Designing an antibody against a RelE/ParE family toxin

The target is a type II toxin-antitoxin system RelE/ParE family toxin from Algoriphagus.

Target sequence: MARKQIVWSNLASTELASILDFYTVRNNSSRYSLKLLDEIEKVVSALIDNEHLGRLATNKFTRILPFKYYLIFYEVNQHQIEIISIWDNRQNPERKKVH

Starting Fv, numbered sequentially along its heavy (H:) and light (L:) chains: VH: EVQLQQSGAELVKPGASVKLSCTASGFSLLDNDIHWVKQRPEQGLEWIGRIEIEPDQIKYDPKFQGKATITADTSSNTAYLQLSSLTSEDTAVYYCARMELRGYWGQGTTLTVSS VL: DIVLTQSQKFMSTSVGDRVSVTCKASQNVRRRVAWYQQKPGQSPKALIYSIFIRSSGVPDRFTGSGSGTDFTLTISNVQSEDLAEYFCQQDDSDTLTFGGGTKLEIK

Computed backbone of the complex, before any changes:
């Protein structure tokens, strides 16, 4: 009955902060970064009503949701949906730890 | 190298008006909002308002409507806070700030309203 | 009109401890909850943005959490330089408000 909670891992939080900081520095303004943050929050919040939206990774428990240039890695358990990592898909795919 | 340089301390009489300035360097007011915040020693931080130049939009906390007027001069990259009909309750430190992820606060301007 | 309440105005702790500063909103807020640190004689400094996102240069011993109306700034492994007042802040599209502040004393 209770809706699951979205929880951000420390790694995902750090990665999101780095993404937002990159654009803030590049643009010398937070406007795009705040828009991107709002969009990411909306996409992630949609998982509460559609927790299987991302495809199942090869490890059979991590899910992958594409959004813009990013892959959002998340895991679903009984009480929460945990955002594990945000990967910039423009980076070298050999460094990606989950497929 | 982001900096917000605020004008110097002010000592003014009740009933007067004052105009405080905040000059930005290292970024443009065209691309960044400037906020004004009041701080009294035992009252914490009170948001006065913000100015967004593109689009041209100024928002105030209702408590400061009629008291505060926020303006900006893009040619000098300077924001202003004008306070009218000063009373002892206006005695405070006033900050200008860019907020969000790469926020920066000016050094503050002390305003003292005293007879 | 959203009121942020920091119920503890003063907290006392020791170096190495873990402390939590709380903030309660009068109504459900969006994720745009931030935390600020103001050391004596200094301007405020942003610590946490959007509930949990650390600002650039902020040590990872500062963490934010919460949802709905209840938000927490946690400081682990408290250091002597953490002597400051801590404010929560919310930003909706029309107004921005601050909590009343919590002064952290380090023994």
């Amino acid at each position: 009955m209770a809706r699951k909670q979205i929880v951000w891992s420390n790694l995902a939080s750090t990665e999101l902060a780095s993404i937002l900081d990159f654009y803030t520095v590049r643009n010398n303004s937070s406007r795009y970064s705040l828009k991107l943050l709002d969009e990411i929050e909306k996409v992630v919040s949609a998982l509460i009503d559609n927790e299987h939206l991302g495809r199942l990774a090869t490890n059979k428990f991590t899910r992958i949701l594409p959004f813009k240039y990013y892959l959002i890695f998340y895991e679903v358990n009984q009480h929460q949906i945990e955002i594990i990592s945000i990967w910039d898909n423009r980076q070298n795919p050999e460094r990606k730890k989950v497929h | 190298e982001v900096q917000l340089q605020q004008s110097g301390a002010e000592l003014v009489k009740p009933g007067a008006s004052v105009k405080l300035s905040c000059t930005a360097s290292g970024f443009s007011l065209l691309d960044n909002d400037i906020h004004w915040v009041k701080q009294r020693p035992e009252q914490g931080l009170e948001w006065i308002g913000r100015i967004e130049i593109e689009p041209d939009q100024i928002k105030y906390d209702p408590k400061f409507q009629g008291k505060a007027t926020i303006t900006a001069d893009t040619s000098s990259n300077t924001a202003y806070l004008q306070l009218s009909s000063l009373t002892s309750e206006d005695t405070a430190v006033y900050y200008c700030a860019r907020m969000e992820l790469r926020g920066y606060w000016g050094q503050g301007t002390t305003l003292t309203v005293s007879s | 009109d959203i009121v942020l309440t920091q119920s503890q105005k003063f907290m006392s702790t020791s170096v190495g401890d873990r402390v939590s500063v709380t903030c309660k909103a009068s109504q459900n807020v969006r994720r745009r909850v931030a935390w600020y640190q103001q050391k004596p004689g200094q301007s405020p400094k942003a610590l946490i943005y959007s509930i949990f996102i650390r600002s650039s240069g902020v040590p990872d011993r500062f963490t934010g959490s919460g949802s709905g109306t209840d938000f927490t700034l946690t400081i682990s492994n408290v250091q002597s330089e953490d002597l400051a007042e801590y404010f929560c802040q919310q930003d909706d599209s029309d107004t921005l408000t601050f909590g009343g502040g919590t002064k952290l004393e380090i023994k």

Every structure and every shift in binding here is computed, not measured.

1. The replacement H:p.Leu101Ile alters a CDR-H3 leucine that rests against target Ser33. Its predicted effect on binding is favorable, and this mutant becomes the incumbent. Isoleucine keeps Ser33 and adds target Leu20, Thr24, Ser30 and Leu34, while L:Tyr49 also meets Leu20. Branching nearer the backbone probably suits this partly hydrophobic patch between helices.

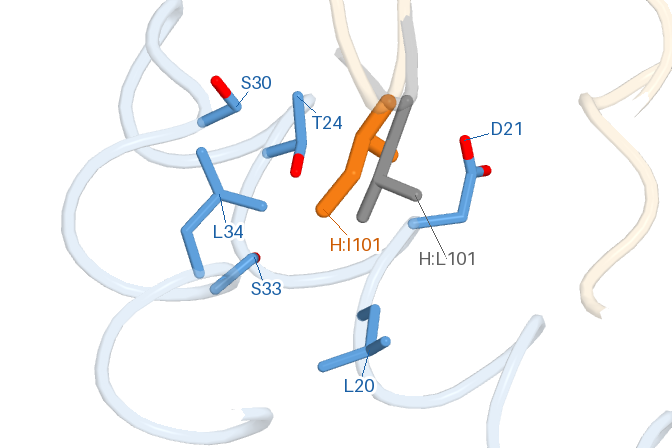
H:p.Leu101Ile beside target Leu20, Thr24, Ser30, Ser33 and Leu34, with the old side chain gray, the new one orange and the target blue. Each close-up shows one of several predicted models, with close polar atoms joined by dashes; some don't hold up in repeat predictions, and the text doesn't count them.

2. L:p.Arg54Trp swaps a CDR-L2 arginine that only grazes target Asn10, Thr14 and Ala17. The predicted binding outlook is neutral, so the incumbent stays. Tryptophan finds no lasting partner, and gains and losses elsewhere may cancel. A large aromatic presumably offers little without a surface to cover.

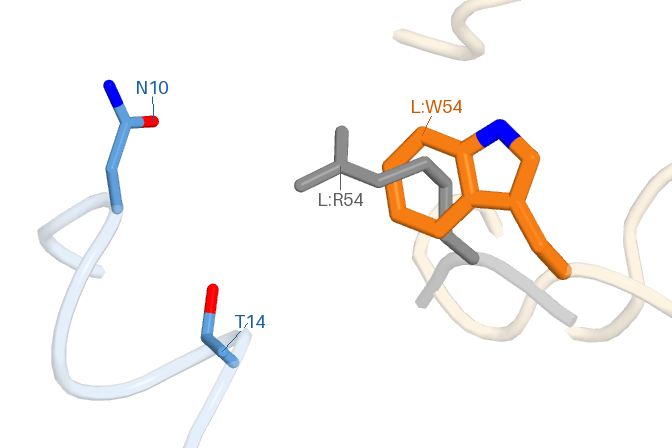
L:p.Arg54Trp with target Asn10 and Thr14.

3. H:p.Asp31Asn removes a charge in CDR-H1, at a residue whose backbone hydrogen-bonds to target Ser29 and Arg31. In the model it appears to leave binding unchanged, and is set aside. Asparagine retains those bonds and leans on both residues. Backbone bonding likely explains why the charge is dispensable.

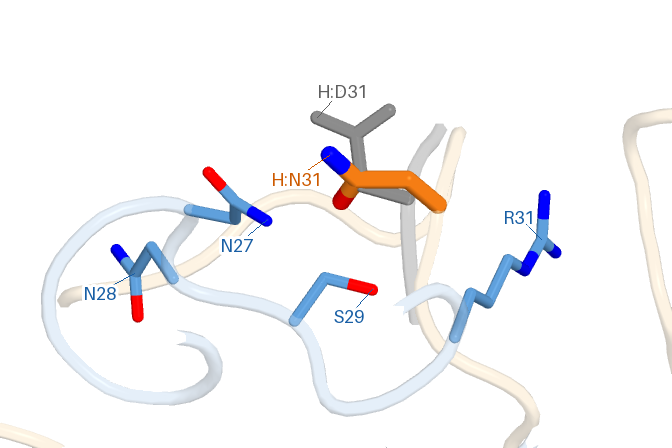
H:p.Asp31Asn with target Asn28, Ser29 and Arg31.

4. This mutant combines H:p.Asn32Arg, H:p.Glu54Phe and L:p.Phe52Trp. In CDR-H1, H:Asn32 bonds to the backbone of target Asn28 and touches Ser29; in CDR-H2, H:Glu54's backbone bonds to target Arg31; in CDR-L2, L:Phe52 covers target Trp8, Ser13 and Leu16. Predicted binding is far weaker than the incumbent's, and the mutant is dropped. The model cannot place it reliably on the target. Extra bulk, or a more positive surface near target Arg31, could be responsible, but no single replacement can be blamed.

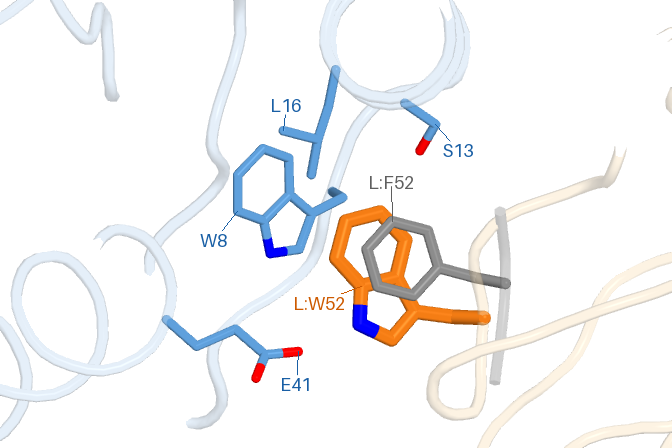
L:p.Phe52Trp with target Trp8, Ser13, Leu16 and Glu41.

5. H:p.Asn32Glu alone changes the asparagine that holds target Asn28 and Ser29. Engagement is expected to fade, so the incumbent remains. Glutamate bonds to target Ser30 instead, and target Arg31 loses both its salt bridge with H:Asp33 and its backbone bond with H:Asp31. The longer side chain, unable to donate asparagine's hydrogen bond, may pull the loop out of register.

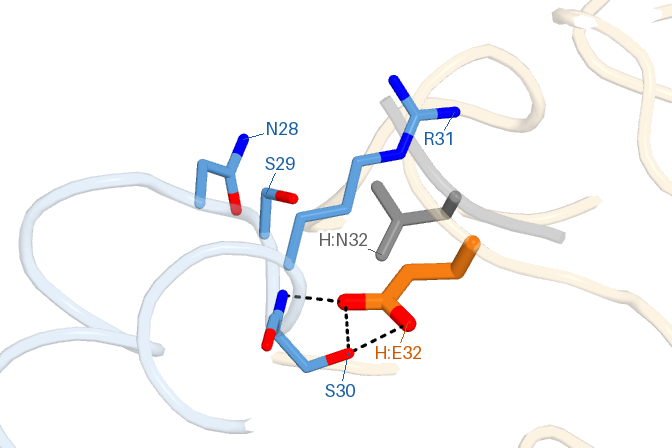
H:p.Asn32Glu with target Asn28, Ser29, Ser30 and Arg31.

6. L:p.Ile53Leu reshapes a CDR-L2 side chain lying against target Leu16, Ala17 and Leu37. The computed effect on binding is favorable, making this the new incumbent. Leucine holds those contacts and reaches target Ser13, although L:Phe52 lets go of Leu16. Here a branch farther from the backbone seems to fill the hydrophobic space better.

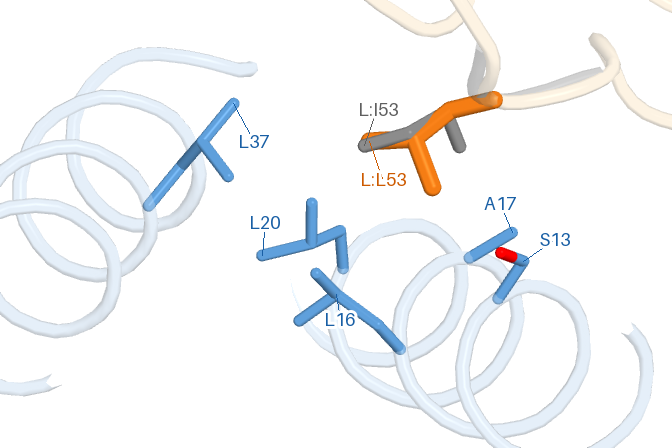
L:p.Ile53Leu with target Ser13, Leu16, Ala17 and Leu37.

7. H:p.Ser28Thr adds a methyl group to a CDR-H1 residue with no stable target contact. The modelled outlook for binding is neutral, and the replacement is not kept. Threonine also stays clear of the target, probably leaving the methyl nothing to do.

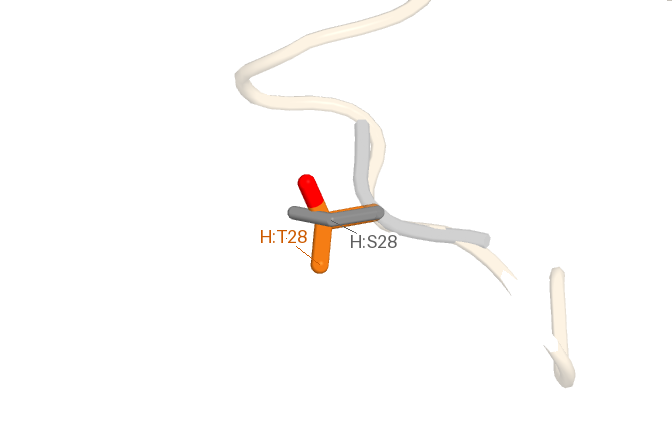
H:p.Ser28Thr, with no target residue near enough to draw.

8. H:p.Glu52Asp shortens a CDR-H2 acid that just brushes target Arg31. It appears to have no effect on predicted binding, and the incumbent stands. Aspartate does form a salt bridge with Arg31. The cost of shedding water may offset that attraction, and the arginine already has a partner in H:Asp33.

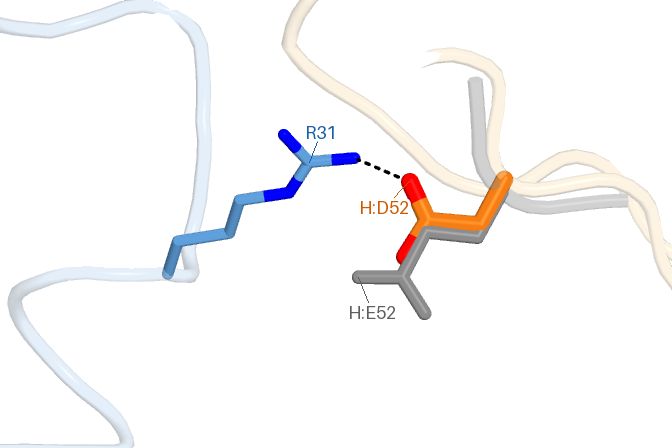
H:p.Glu52Asp with target Arg31.

9. H:p.Phe27Met trades a CDR-H1 ring, in glancing contact with target Asn28, for a flexible chain. This mutant is predicted to bind about as strongly as the incumbent, which stays. Methionine is just as peripheral. New hydrogen bonds, from H:Gly26's backbone to target Asn28 and from L:Arg54 to target Asn10, evidently add little overall.

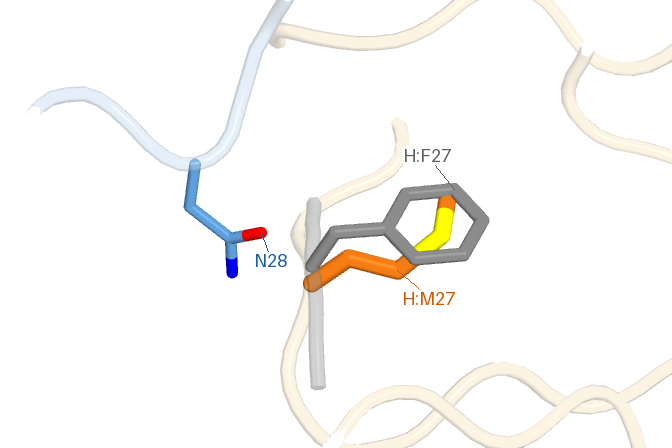
H:p.Phe27Met with target Asn28.

10. H:p.Glu52Asp returns alongside H:p.Pro55Lys in CDR-H2 and L:p.Ser55Gln in CDR-L2. The glutamate skims target Arg31, while the proline and serine have no regular target contact. Predicted engagement intensifies, and all three replacements enter the incumbent. H:Asp52 pairs with target Arg31, and H:Glu54 exchanges its backbone bond to that arginine for a salt bridge. Neither H:Lys55 nor L:Gln55 settles on the target. Removing proline might let the loop turn H:Glu54 toward the arginine, but the credit belongs to the combination; the aspartate alone was neutral.

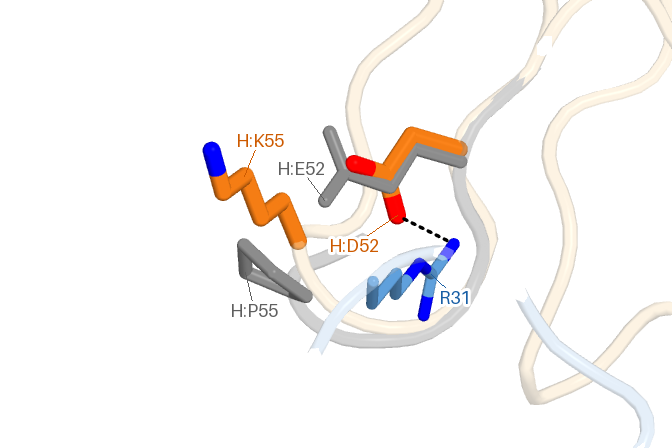
H:p.Glu52Asp and H:p.Pro55Lys with target Arg31.

11. Next come H:p.Ile101Leu, H:p.Arg102His and L:p.Phe52Ile together. H:Ile101 sits among target Leu20, Thr24, Ser30, Ser33 and Leu34. Its CDR-H3 neighbor H:Arg102 forms a salt bridge with target Asp21 and lies against Thr24 and Val25, while L:Phe52 touches target Trp8 and Ser13. The predicted effect on binding is unfavorable, and none is retained. Leucine gives up Ser33, histidine loses Val25 and offers Asp21 a hydrogen bond in place of the salt bridge, and isoleucine keeps only Trp8. L:Arg31 also loses a salt bridge to target Asp38. Any of these could contribute, though the first mutant already favored isoleucine at H:101.

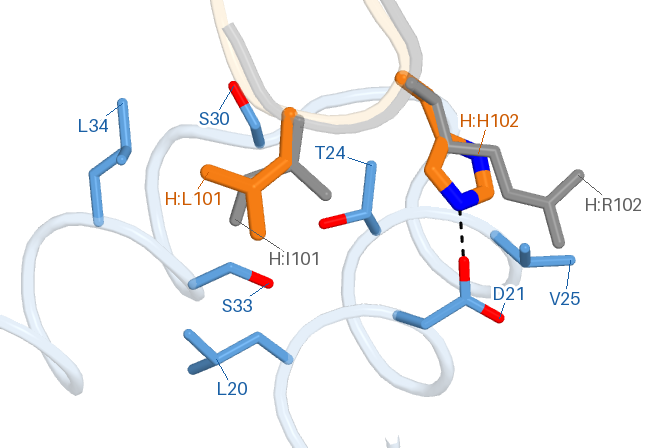
H:p.Ile101Leu and H:p.Arg102His with target Leu20, Asp21, Thr24, Val25, Ser33 and Leu34.

12. L:p.Leu53Val shortens the leucine that spans target Ser13, Leu16, Ala17 and Leu37. The computed binding outlook is negative, so leucine stays. Valine reaches only Ala17. L:Tyr49 picks up Leu37 and L:Phe52 regains Leu16, but apparently neither makes up for the missing reach.

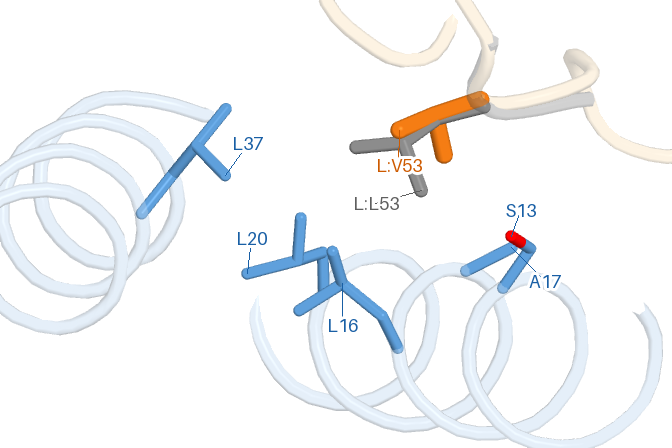
L:p.Leu53Val with target Ser13, Leu16, Ala17 and Leu37.

13. L:p.Ser50Leu enlarges a CDR-L2 serine at the fringe of target Leu37. In the model it appears to impair binding severely, and is discarded. The new leucine presses on Leu37, but L:Leu53 loses that contact and H:Ile101 loses target Ser33. The added bulk probably crowds a surface that was already well fitted.

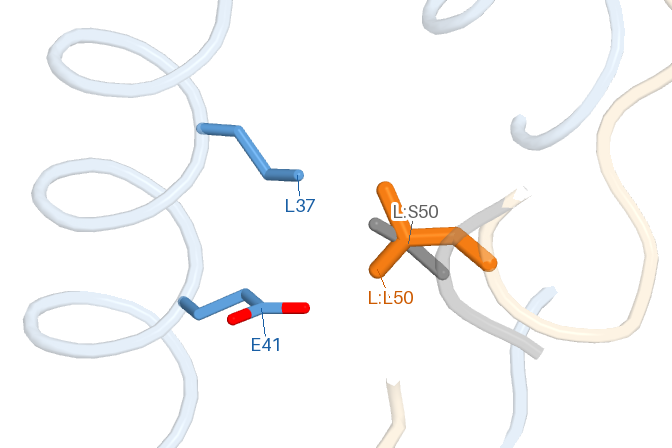
L:p.Ser50Leu with target Leu37 and Glu41.

14. L:p.Leu53Met puts an unbranched chain where leucine meets target Ser13, Leu16, Ala17 and Leu37. This mutant is expected to bind more weakly than the incumbent, which is retained. Methionine touches only Leu16 and Ala17. Taken with isoleucine and valine, this suggests that the site needs leucine's shape as well as hydrophobicity.

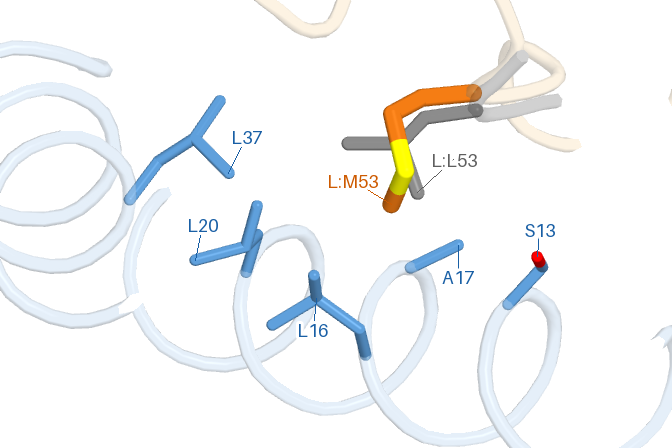
L:p.Leu53Met with target Ser13, Leu16, Ala17 and Leu37.

15. L:p.Ser56Asn lengthens a CDR-L2 residue that hardly reaches target Asp21. Modelled engagement remains steady, and the incumbent is unchanged. Asparagine rests against Asp21 while H:Ile101 slips off target Ser33, possibly an even trade.

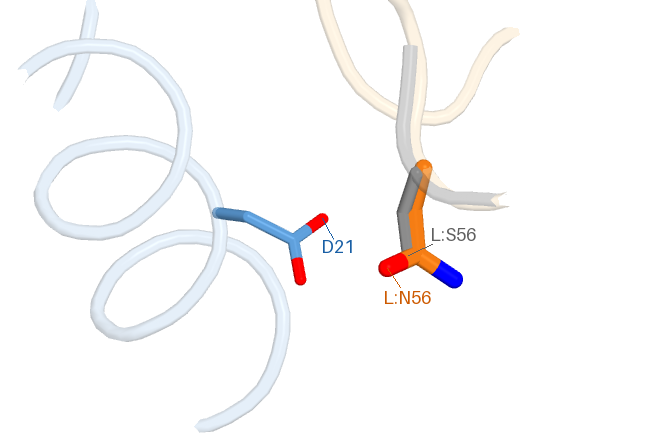
L:p.Ser56Asn with target Asp21.

The best design overall is mutant 10, which is predicted to bind far better than the start, with a confidently modelled interface. It carries H:p.Glu52Asp, H:p.Pro55Lys, H:p.Leu101Ile, L:p.Ile53Leu and L:p.Ser55Gln.

Final sequence: VH: EVQLQQSGAELVKPGASVKLSCTASGFSLLDNDIHWVKQRPEQGLEWIGRIDIEKDQIKYDPKFQGKATITADTSSNTAYLQLSSLTSEDTAVYYCARMEIRGYWGQGTTLTVSS VL: DIVLTQSQKFMSTSVGDRVSVTCKASQNVRRRVAWYQQKPGQSPKALIYSIFLRQSGVPDRFTGSGSGTDFTLTISNVQSEDLAEYFCQQDDSDTLTFGGGTKLEIK

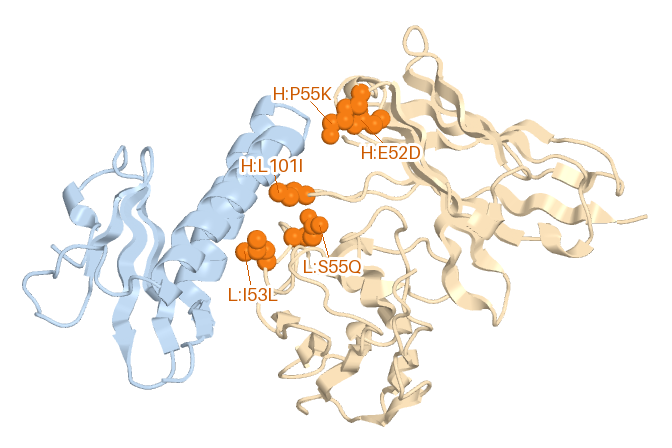
The final complex, with the target pale blue, the binder pale orange and side chains that differ from the start as orange spheres.

What does this target want from a binder? On its helices, the predictions favor precisely shaped hydrophobic side chains: isoleucine at H:101 against target Leu20, Thr24 and Leu34, and leucine at L:53 against target Ser13, Leu16, Ala17 and Leu37. The aromatics L:Tyr49 and L:Phe52 extend that packing to target Leu20 and Trp8, respectively.

Around this core, the favored design matches charges. H:Asp33, H:Asp52 and H:Glu54 surround target Arg31, H:Arg102 pairs with target Asp21, and L:Arg31 meets target Asp38 and Glu41. The backbone of H:Leu30 and H:Asp31, together with the short amide of H:Asn32, holds the target stretch from Asn28 to Arg31.

The predictions argue against leucine's bulk at L:50, valine or methionine at L:53, glutamate at H:32, and the combined replacements of mutants 4 and 11. Single replacements at the rim make little predicted difference, and an added contact, even a salt bridge, need not improve the design.